# A nanobody against a Blastopirellula hemerythrin-like protein

The site on this hemerythrin-like domain-containing protein from Blastopirellula posed a mixed chemical problem: a largely nonpolar loop lay beside helices bearing acidic side chains. Covering nonpolar groups releases ordered water, whereas covering carboxylates costs energy unless the partner replaces the hydrogen bonds that water supplied.

Target sequence: MRETNTKPDLHQALEDFENLLETPVIPGELPDWCQSATAACTVVHEMLMRKLDDHVSIYKQIEQEDPSLESHVETMRQEDETLRIESRRFLDEFARASSLAEAAEPNEGLVEKVADGVADRAIQFVIAIRKQERAVATWYVESLERDRGDKD

Starting nanobody (VHH): QVQLQESGGGLVQAGGSLRLSCAASGNTSGIKYSGWYRQAPGKERELVAGISSSGITNYADSVKGRFTISRDNAKNTVYLQMNSLKPEDTAVYYCAVSPSRFGGVNPEYLYWGQGTQVTVSS

The two are predicted to dock like this:
């Protein structure tokens, strides 16, 4: 039996993830928080990989339309690779935090420290994704401008 | 080191309102979690409301709809607006802060204020 997957787009996935990461946790909720964070991170990962795959053709189009933007495109390609690596790392880190929280005799102090550190870095990752999406949109529009105006 | 000073407590009749303030001073730049807690005589200290550095809030079931936590980042101050007060709300109210988003889970991560008495008469 095949189920229809109605996942949010990348923008919504990032908002959901960020809101979860910023929600204060009260006693008894840590395992559920870790599980929810892992699930939200997985959605972000899936949507991000699709978006980064779409970038491949966008970058070729930017270079074709305006070859003077080649250095900007190369910078964006490098950042895309960084984002792919970081996304996989965050999946592993949230999965580890969730595993520690679900242990038979969990060390709550360790779980909290690990989860807090991962969450802090994950917020910076969300910011980096948003920055990359803005950069791609900016240079795509710039490649289509008739004027190709000075950037000074 | 952070220092916390609560104010705004007092005696109020049931159905009334109070607003508690918690002013933070010292090393405040790393605070990710602020919370209000209360302790009635003979009872354990319990969470009332928490707020993250980005303003996301969390409330104990017993106060939802009646209490509102908020913050003023410019003043490094956290507020608890308490409406529709009941005699059961009588307690010493403590402000607490933490550099951890999980400060509400582990009291060892909390820096505590001295407390302010709230007494709700029938």
């Amino acid at each position: 039996m095949r189920e229809t997957n109605t996942k949010p787009d990348l923008h919504q996935a990032l908002e959901d993830f960020e809101n979860l990461l910023e929600t204060p946790v009260i006693p008894g909720e840590l395992p559920d928080w870790c599980q929810s964070a892992t699930a939200a991170c997985t959605v972000v990962h899936e949507m991000l990989m699709r978006k980064l795959d779409d970038h491949v053709s966008i970058y070729k189009q930017i270079e074709q339309e305006d070859p003077s933007l080649e250095s900007h495109v190369e910078t964006m390609r490098q950042e895309d690779e960084t984002l792919r690596i970081e996304s996989r790392r965050f999946l592993d880190e949230f999965a580890r935090a969730s595993s520690l929280a679900e242990a038979a005799e969990p060390n709550e102090g360790l779980v909290e420290k690990v989860a807090d550190g991962v969450a802090d870095r994950a917020i910076q990752f969300v910011i980096a994704i948003r920055k990359q999406e803005r950069a791609v949109a900016t240079w795509y529009v710039e490649s289509l401008e008739r004027d190709r105006g000075d950037k000074d | 080191q952070v220092q916390l000073q609560e104010s705004g407590g007092g005696l109020v009749q049931a159905g009334g309102s109070l607003r508690l303030s918690c002013a933070a001073s010292g090393n405040t730049s790393g605070i990710k979690y602020s919370g209000w807690y209360r302790q009635a005589p003979g009872k354990e200290r319990e969470l009332v409301a928490g707020i993250s550095s980005s303003g996301i809030t969390n409330y104990a079931d017993s106060v939802k709809g009646r209490f509102t936590i908020s913050r003023d980042n410019a003043k490094n101050t956290v507020y608890l607006q308490m409406n529709s007060l009941k005699p059961e709300d009588t307690a010493v109210y403590y402000c607490a802060v933490s550099p951890s988003r999980f400060g509400g889970v582990n009291p060892e991560y909390l820096y505590w204020g001295q407390g302010t008495q709230v007494t709700v008469s029938s």

Residues are numbered sequentially along each chain, without an antibody numbering scheme. All structures and verdicts here came from computation, and no affinity was measured. A script chose the edits, and each design was compared with the reference, the best design up to that point. The starting nanobody, which could not be placed on the target with confidence, was the first reference.

## CDR loops across the site

The first design carried I51V/S52F in CDR2, where neither original residue had assignable contacts. The pair was likely a setback. The variant also lacked a dependable pose, so contacts could not explain the result or separate the effect of trimming one side chain from that of enlarging its neighbor. The starting nanobody remained the reference.

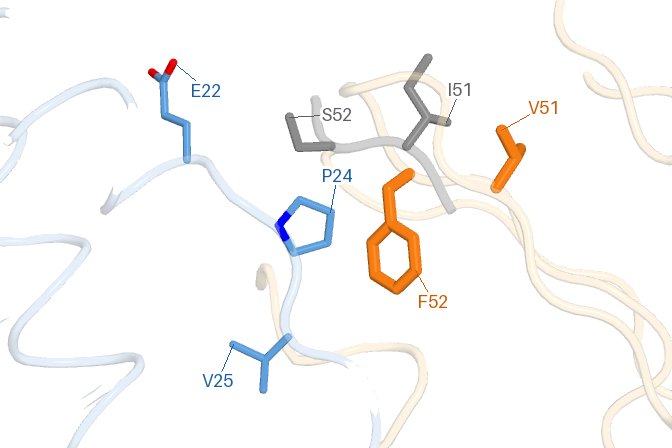
I51V/S52F near target E22, P24 and V25, with old side chains in gray, new ones in orange and target residues in blue. Here and below, any dashes link polar atoms that lie close in one sampled model; a bond that most other predictions lack is treated as absent in the text.

S100R/F102V changed two CDR3 residues whose contacts were likewise unknown. For binding to the target, the pair was predicted to be beneficial, and it became the reference. A defined pose emerged, with binder R100 against target D116. Binder V102 nestled against target W33, A115 and D116, and its backbone hydrogen-bonded to D116. Arginine plausibly suited the acidic helix, and a compact valine may have fitted the nonpolar patch better than phenylalanine, although this design could not divide the credit.

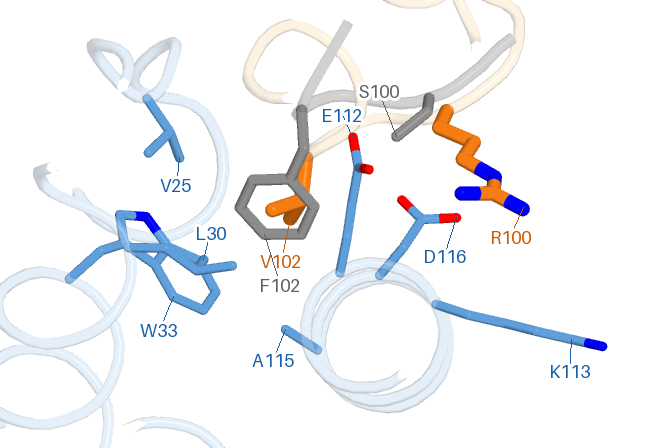
F102V/S100R with target W33, A115, D116 and nearby residues.

G50H/V102P replaced a CDR2 glycine that grazed target P24 and the valine that met target W33, A115 and D116. The variant was predicted to bind far more weakly than the reference and was dropped. No reliable pose remained. Proline has no backbone NH to donate to a carboxylate, and histidine may have crowded the target loop, so either edit could have been responsible.

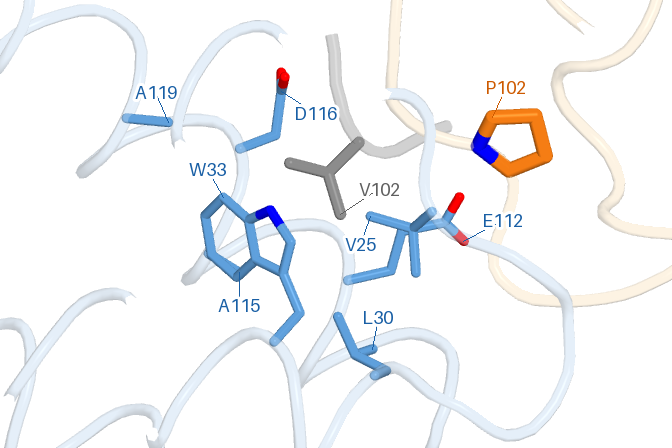
V102P laid onto the earlier design's pose, near target V25, W33, A115 and D116.

Y33V/G103T altered a CDR1 tyrosine resting on target P24 and a CDR3 glycine in slight contact with target E112. Our calculations indicated that the pair favored complex formation, and it became the reference. Binder V33 kept the P24 contact, T103 brushed target V25 and E112, and the backbone of binder G104 gained a hydrogen bond to E112. Valine was apparently large enough to cover the proline, while threonine may have steadied CDR3. Neither edit was tested alone.

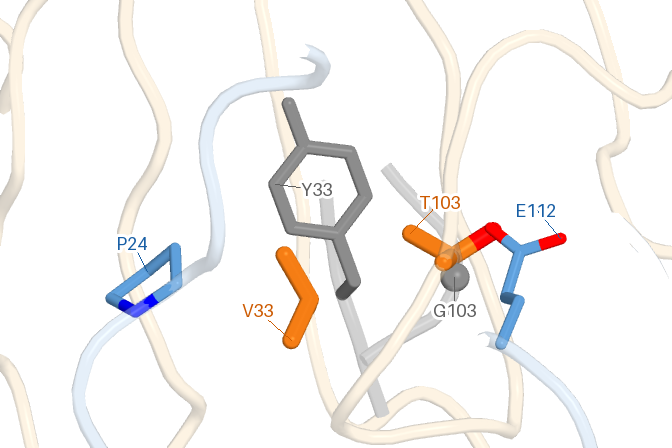
Y33V/G103T beside target P24 and E112.

## CDR3 around target E112

N106D changed a binder asparagine that only skimmed target E112. The modelled interaction lost a great deal of strength against the reference, and the edit was discarded. The variant could no longer be placed with confidence. A new negative charge near a glutamate may have been unwelcome, but so light a contact did not by itself explain the loss of the whole pose.

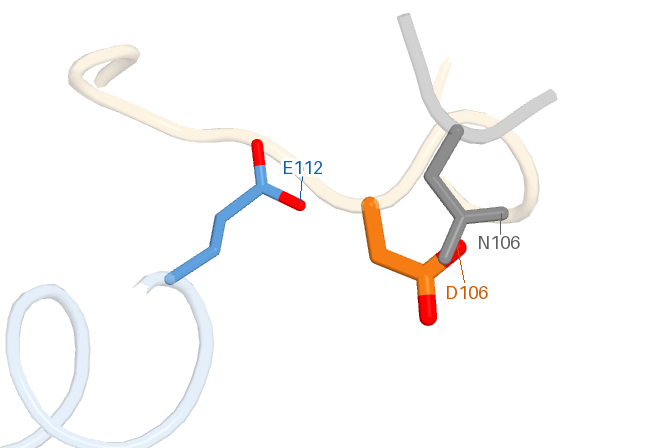
N106D laid onto the earlier design's pose, near target E112.

V105L/N106P replaced two binder residues with marginal contacts, the valine to target P27 and the asparagine to target E112. The combination was likely a major setback and was not kept. L105 lay just within reach of E112, P106 found no consistent partner, and binder S52 in CDR2 lost its hydrogen bond to the backbone of target E22. That distant loss suggested a shift of the whole nanobody, perhaps because proline restricted CDR3, though the two edits were confounded.

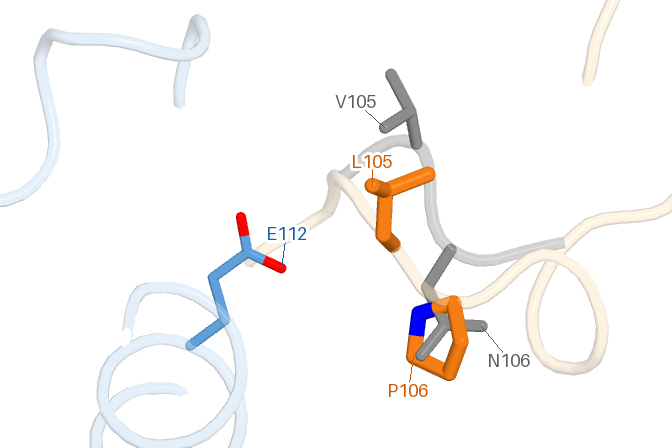
V105L/N106P near target E112, with the old binder laid onto the new pose.

E108S removed a CDR3 carboxylate that had no persistent contact with the target. For predicted binding, the edit was inconsequential, and the reference stayed. Serine found no partner either. The position probably lay too far from the target's acidic groups for its charge to matter much.

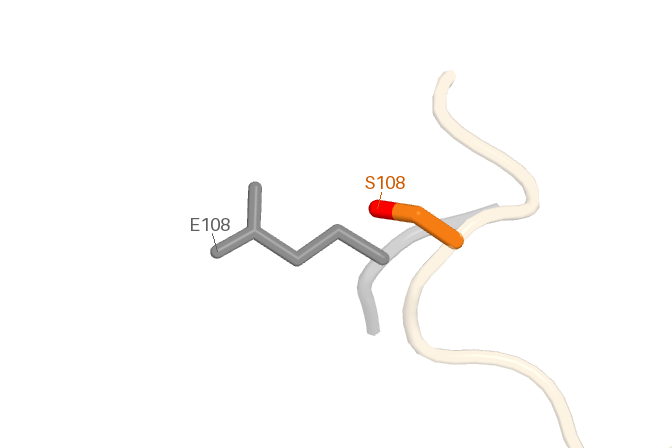
E108S, with no target residue close enough to be drawn.

G104V added a side chain to the binder glycine whose backbone hydrogen-bonded to target E112. The variant and the reference were predicted to bind about equally, so the glycine was retained. V104 kept that bond and leaned against target V25 and P27, while binder N106 gained a backbone hydrogen bond to E112. The added contacts brought no net gain, possibly because valine restricted a backbone that had benefited from glycine's freedom.

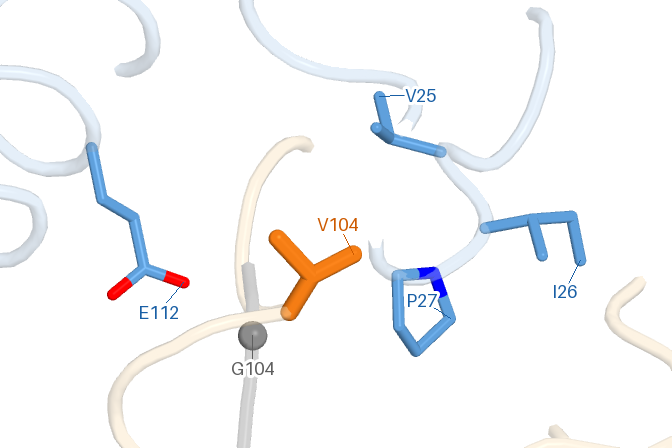
G104V beside target V25, I26, P27 and E112.

N106D/Y109H changed two CDR3 residues that each lightly touched target E112. Our calculations indicated that the pair was roughly neutral toward complex formation, and it was not adopted. D106 still grazed E112, while H109 had no lasting contact. Since N106D alone had fared so badly, simple charge repulsion could not be the full account. Histidine may have compensated, but the contacts did not show how.

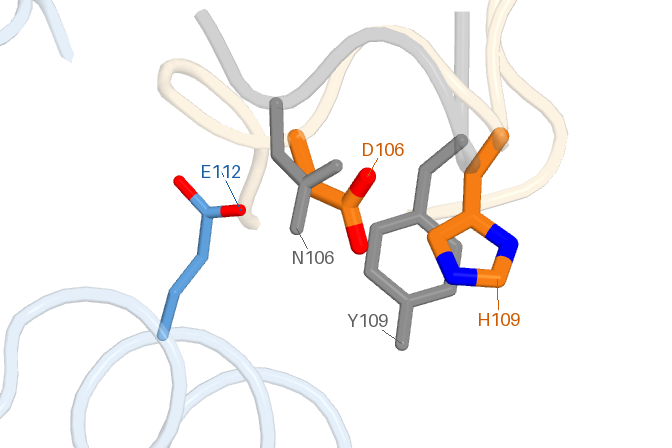
N106D/Y109H near target E112.

## CDR2 and CDR3 at the target loop and helix face

G50S/Y109N replaced the binder glycine at the edge of target P24 and the tyrosine at the edge of target E112. The predicted interaction was much weaker than that of the reference, and the pair was dropped. The variant had no trustworthy pose. Even a serine may have been too large at position 50, although asparagine at 109 could also have done the damage.

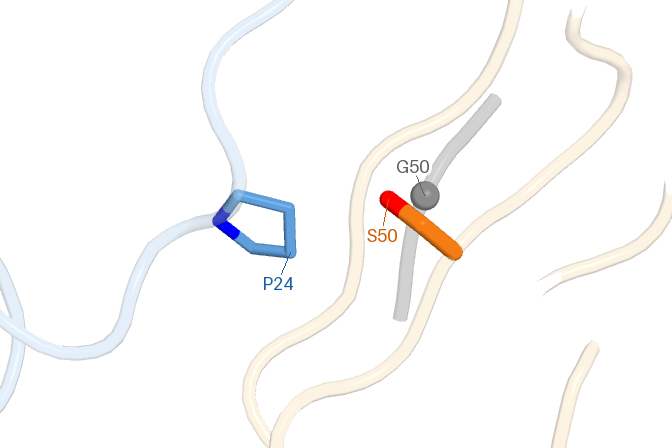
G50S beside target P24.

G50Y/V102Y put tyrosines in place of that same glycine and of the binder valine, which in this reference contacted target W33, E112, A115 and D116 and hydrogen-bonded to D116 through its backbone. This was likely a severe setback, and the reference was unchanged. Again no dependable pose was found. Two aromatic rings probably demanded more room than these close approaches offered, though either one might have been enough.

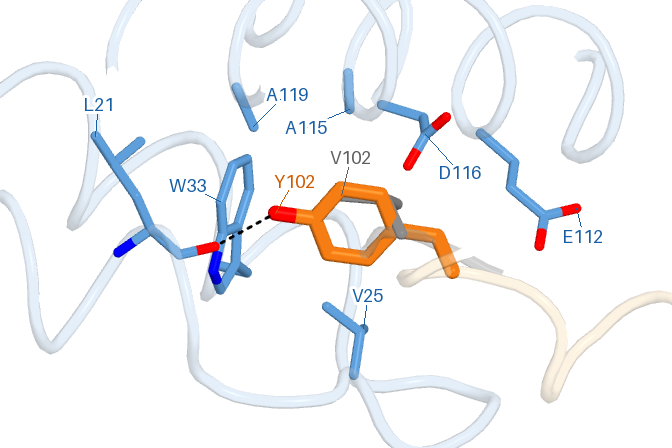
V102Y among target L21, V25, W33, A115, D116 and their neighbors.

S52F/V102M changed the same valine together with binder S52, which lay against target E22 and hydrogen-bonded to its backbone. For binding to the target, the pair was predicted to be very harmful, and it was discarded. The nanobody could not be positioned reliably. Phenylalanine lacks serine's hydroxyl, and methionine is longer and more flexible than valine, so a lost bond and a poorer fit were both plausible causes.

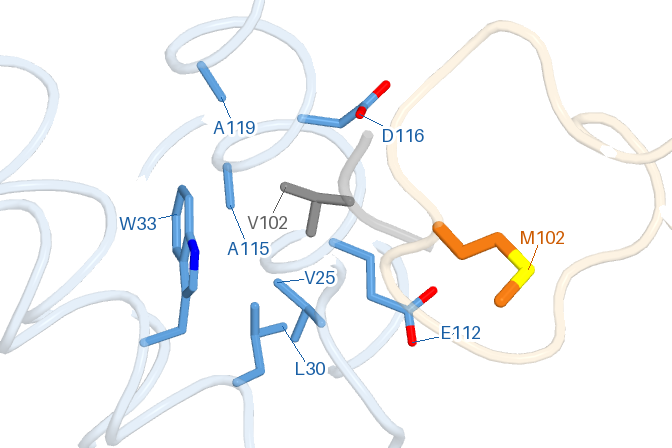
V102M near target V25, W33, A115 and D116.

## Contacts at target E22, D116 and P24

S54P replaced a CDR2 serine that made only glancing contact with target E22. The variant was predicted to bind more tightly and became the reference. P54 sat firmly against E22, binder R101 also came to rest on E22, and binder S52 gained contact with target P24, although G104 lost its backbone hydrogen bond to target E112. Proline may have stiffened the CDR2 turn while offering its ring to the aliphatic part of the glutamate.

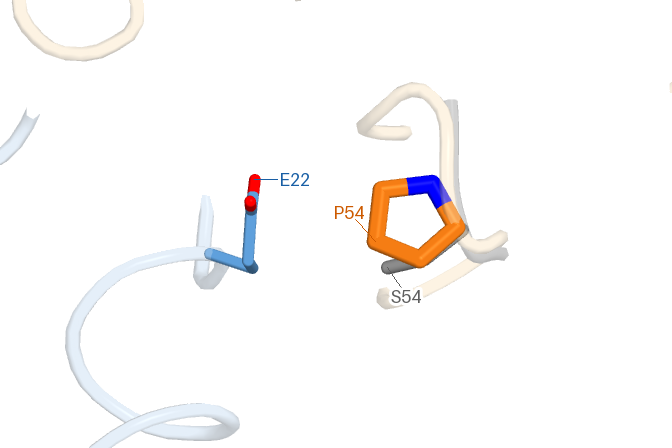
S54P beside target E22.

R100S restored the starting serine in place of the binder arginine that lay against target D116. Our calculations indicated that the reversion disfavored complex formation, so arginine stayed. S100 did form a hydrogen bond to D116, but this apparently could not replace a long, positively charged side chain beside the acidic helix. This design isolated a contribution from R100, which had first arrived as half of a pair.

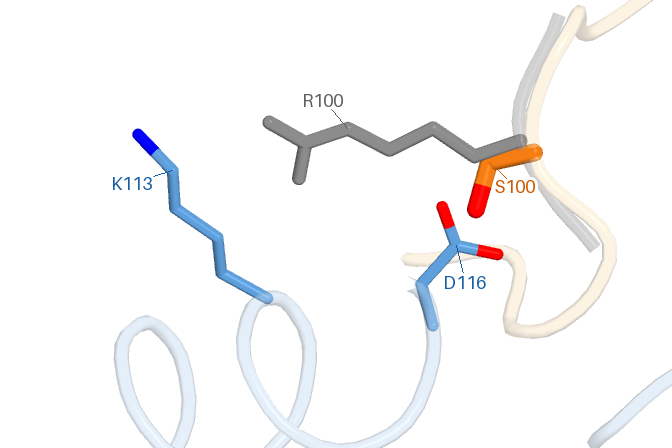
R100S near target K113 and D116.

V105L lengthened a CDR3 valine that by then contacted target P27, E108 and E112. The modelled interaction gained strength, and the variant became the reference. L105 reached target P24 instead. Binder V102 gained a backbone-to-backbone hydrogen bond with target V25, while binder T103 settled against target E112 and hydrogen-bonded through its backbone to target D116. In exchange, binder K32 lost a salt bridge with target D120, and binder L47 and S52 lost contact with target P27 and P24, respectively.

Leucine seemed to reseat CDR3 in a way that outweighed those losses. This also cast suspicion on the proline in the earlier V105L/N106P design, although the reference had changed in between.

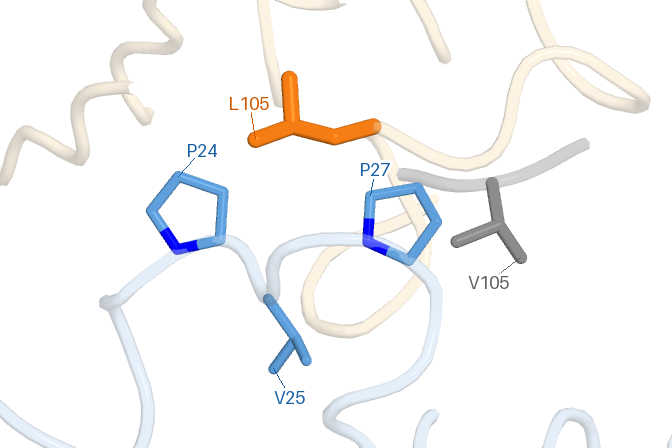
V105L near target P24, V25 and P27, with the old binder laid onto the new pose.

## The whole interface

The best design overall carried Y33V/S54P/S100R/F102V/G103T/V105L. It had a confident modelled interface and was predicted to bind far better than the starting nanobody.

Final sequence: QVQLQESGGGLVQAGGSLRLSCAASGNTSGIKVSGWYRQAPGKERELVAGISSPGITNYADSVKGRFTISRDNAKNTVYLQMNSLKPEDTAVYYCAVSPRRVTGLNPEYLYWGQGTQVTVSS

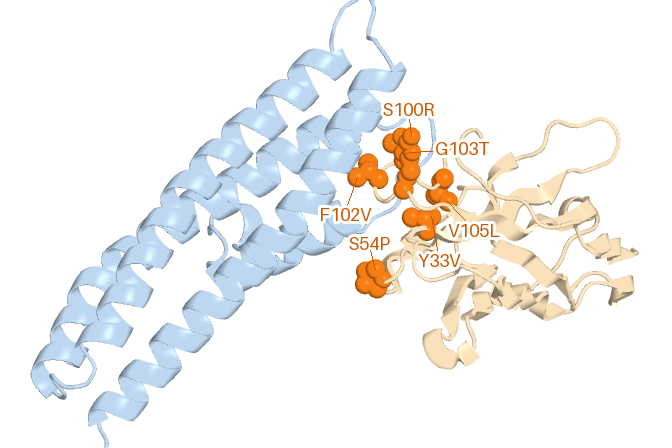
The final complex, with the target in pale blue, the binder in pale orange and side chains that differ from the start as orange spheres.

The predictions favored aliphatic cover for the target loop, with binder V33 and L105 on P24, framework L47 on I26, and P54 and I56 at E22. Binder V102 lay among target V25, W33, A115 and D116, with backbone hydrogen bonds to V25 and D116. The small polar binder residues S52 and N58 bonded to the target backbone at E22 and P24.

On the acidic side, the predictions favored positive charges and hydrogen-bond donors. Binder R100 formed a salt bridge with target D116, and R101 formed salt bridges with target E22 and D120. Binder T103 hydrogen-bonded to D116, while N106 and Y109 did so to target E112.

The predictions disfavored serine at binder position 100 and aspartate at 106 as a lone edit. Every design that replaced G50 or V102, or introduced S52F or N106P, also fared worse, although those edits were only tested in pairs. Neither the extra contacts of G104V nor the charge removal of E108S improved predicted binding. Overall, the calculations favored compact nonpolar side chains against the loop and W33, with arginines and hydrogen-bond donors facing the surrounding carboxylates.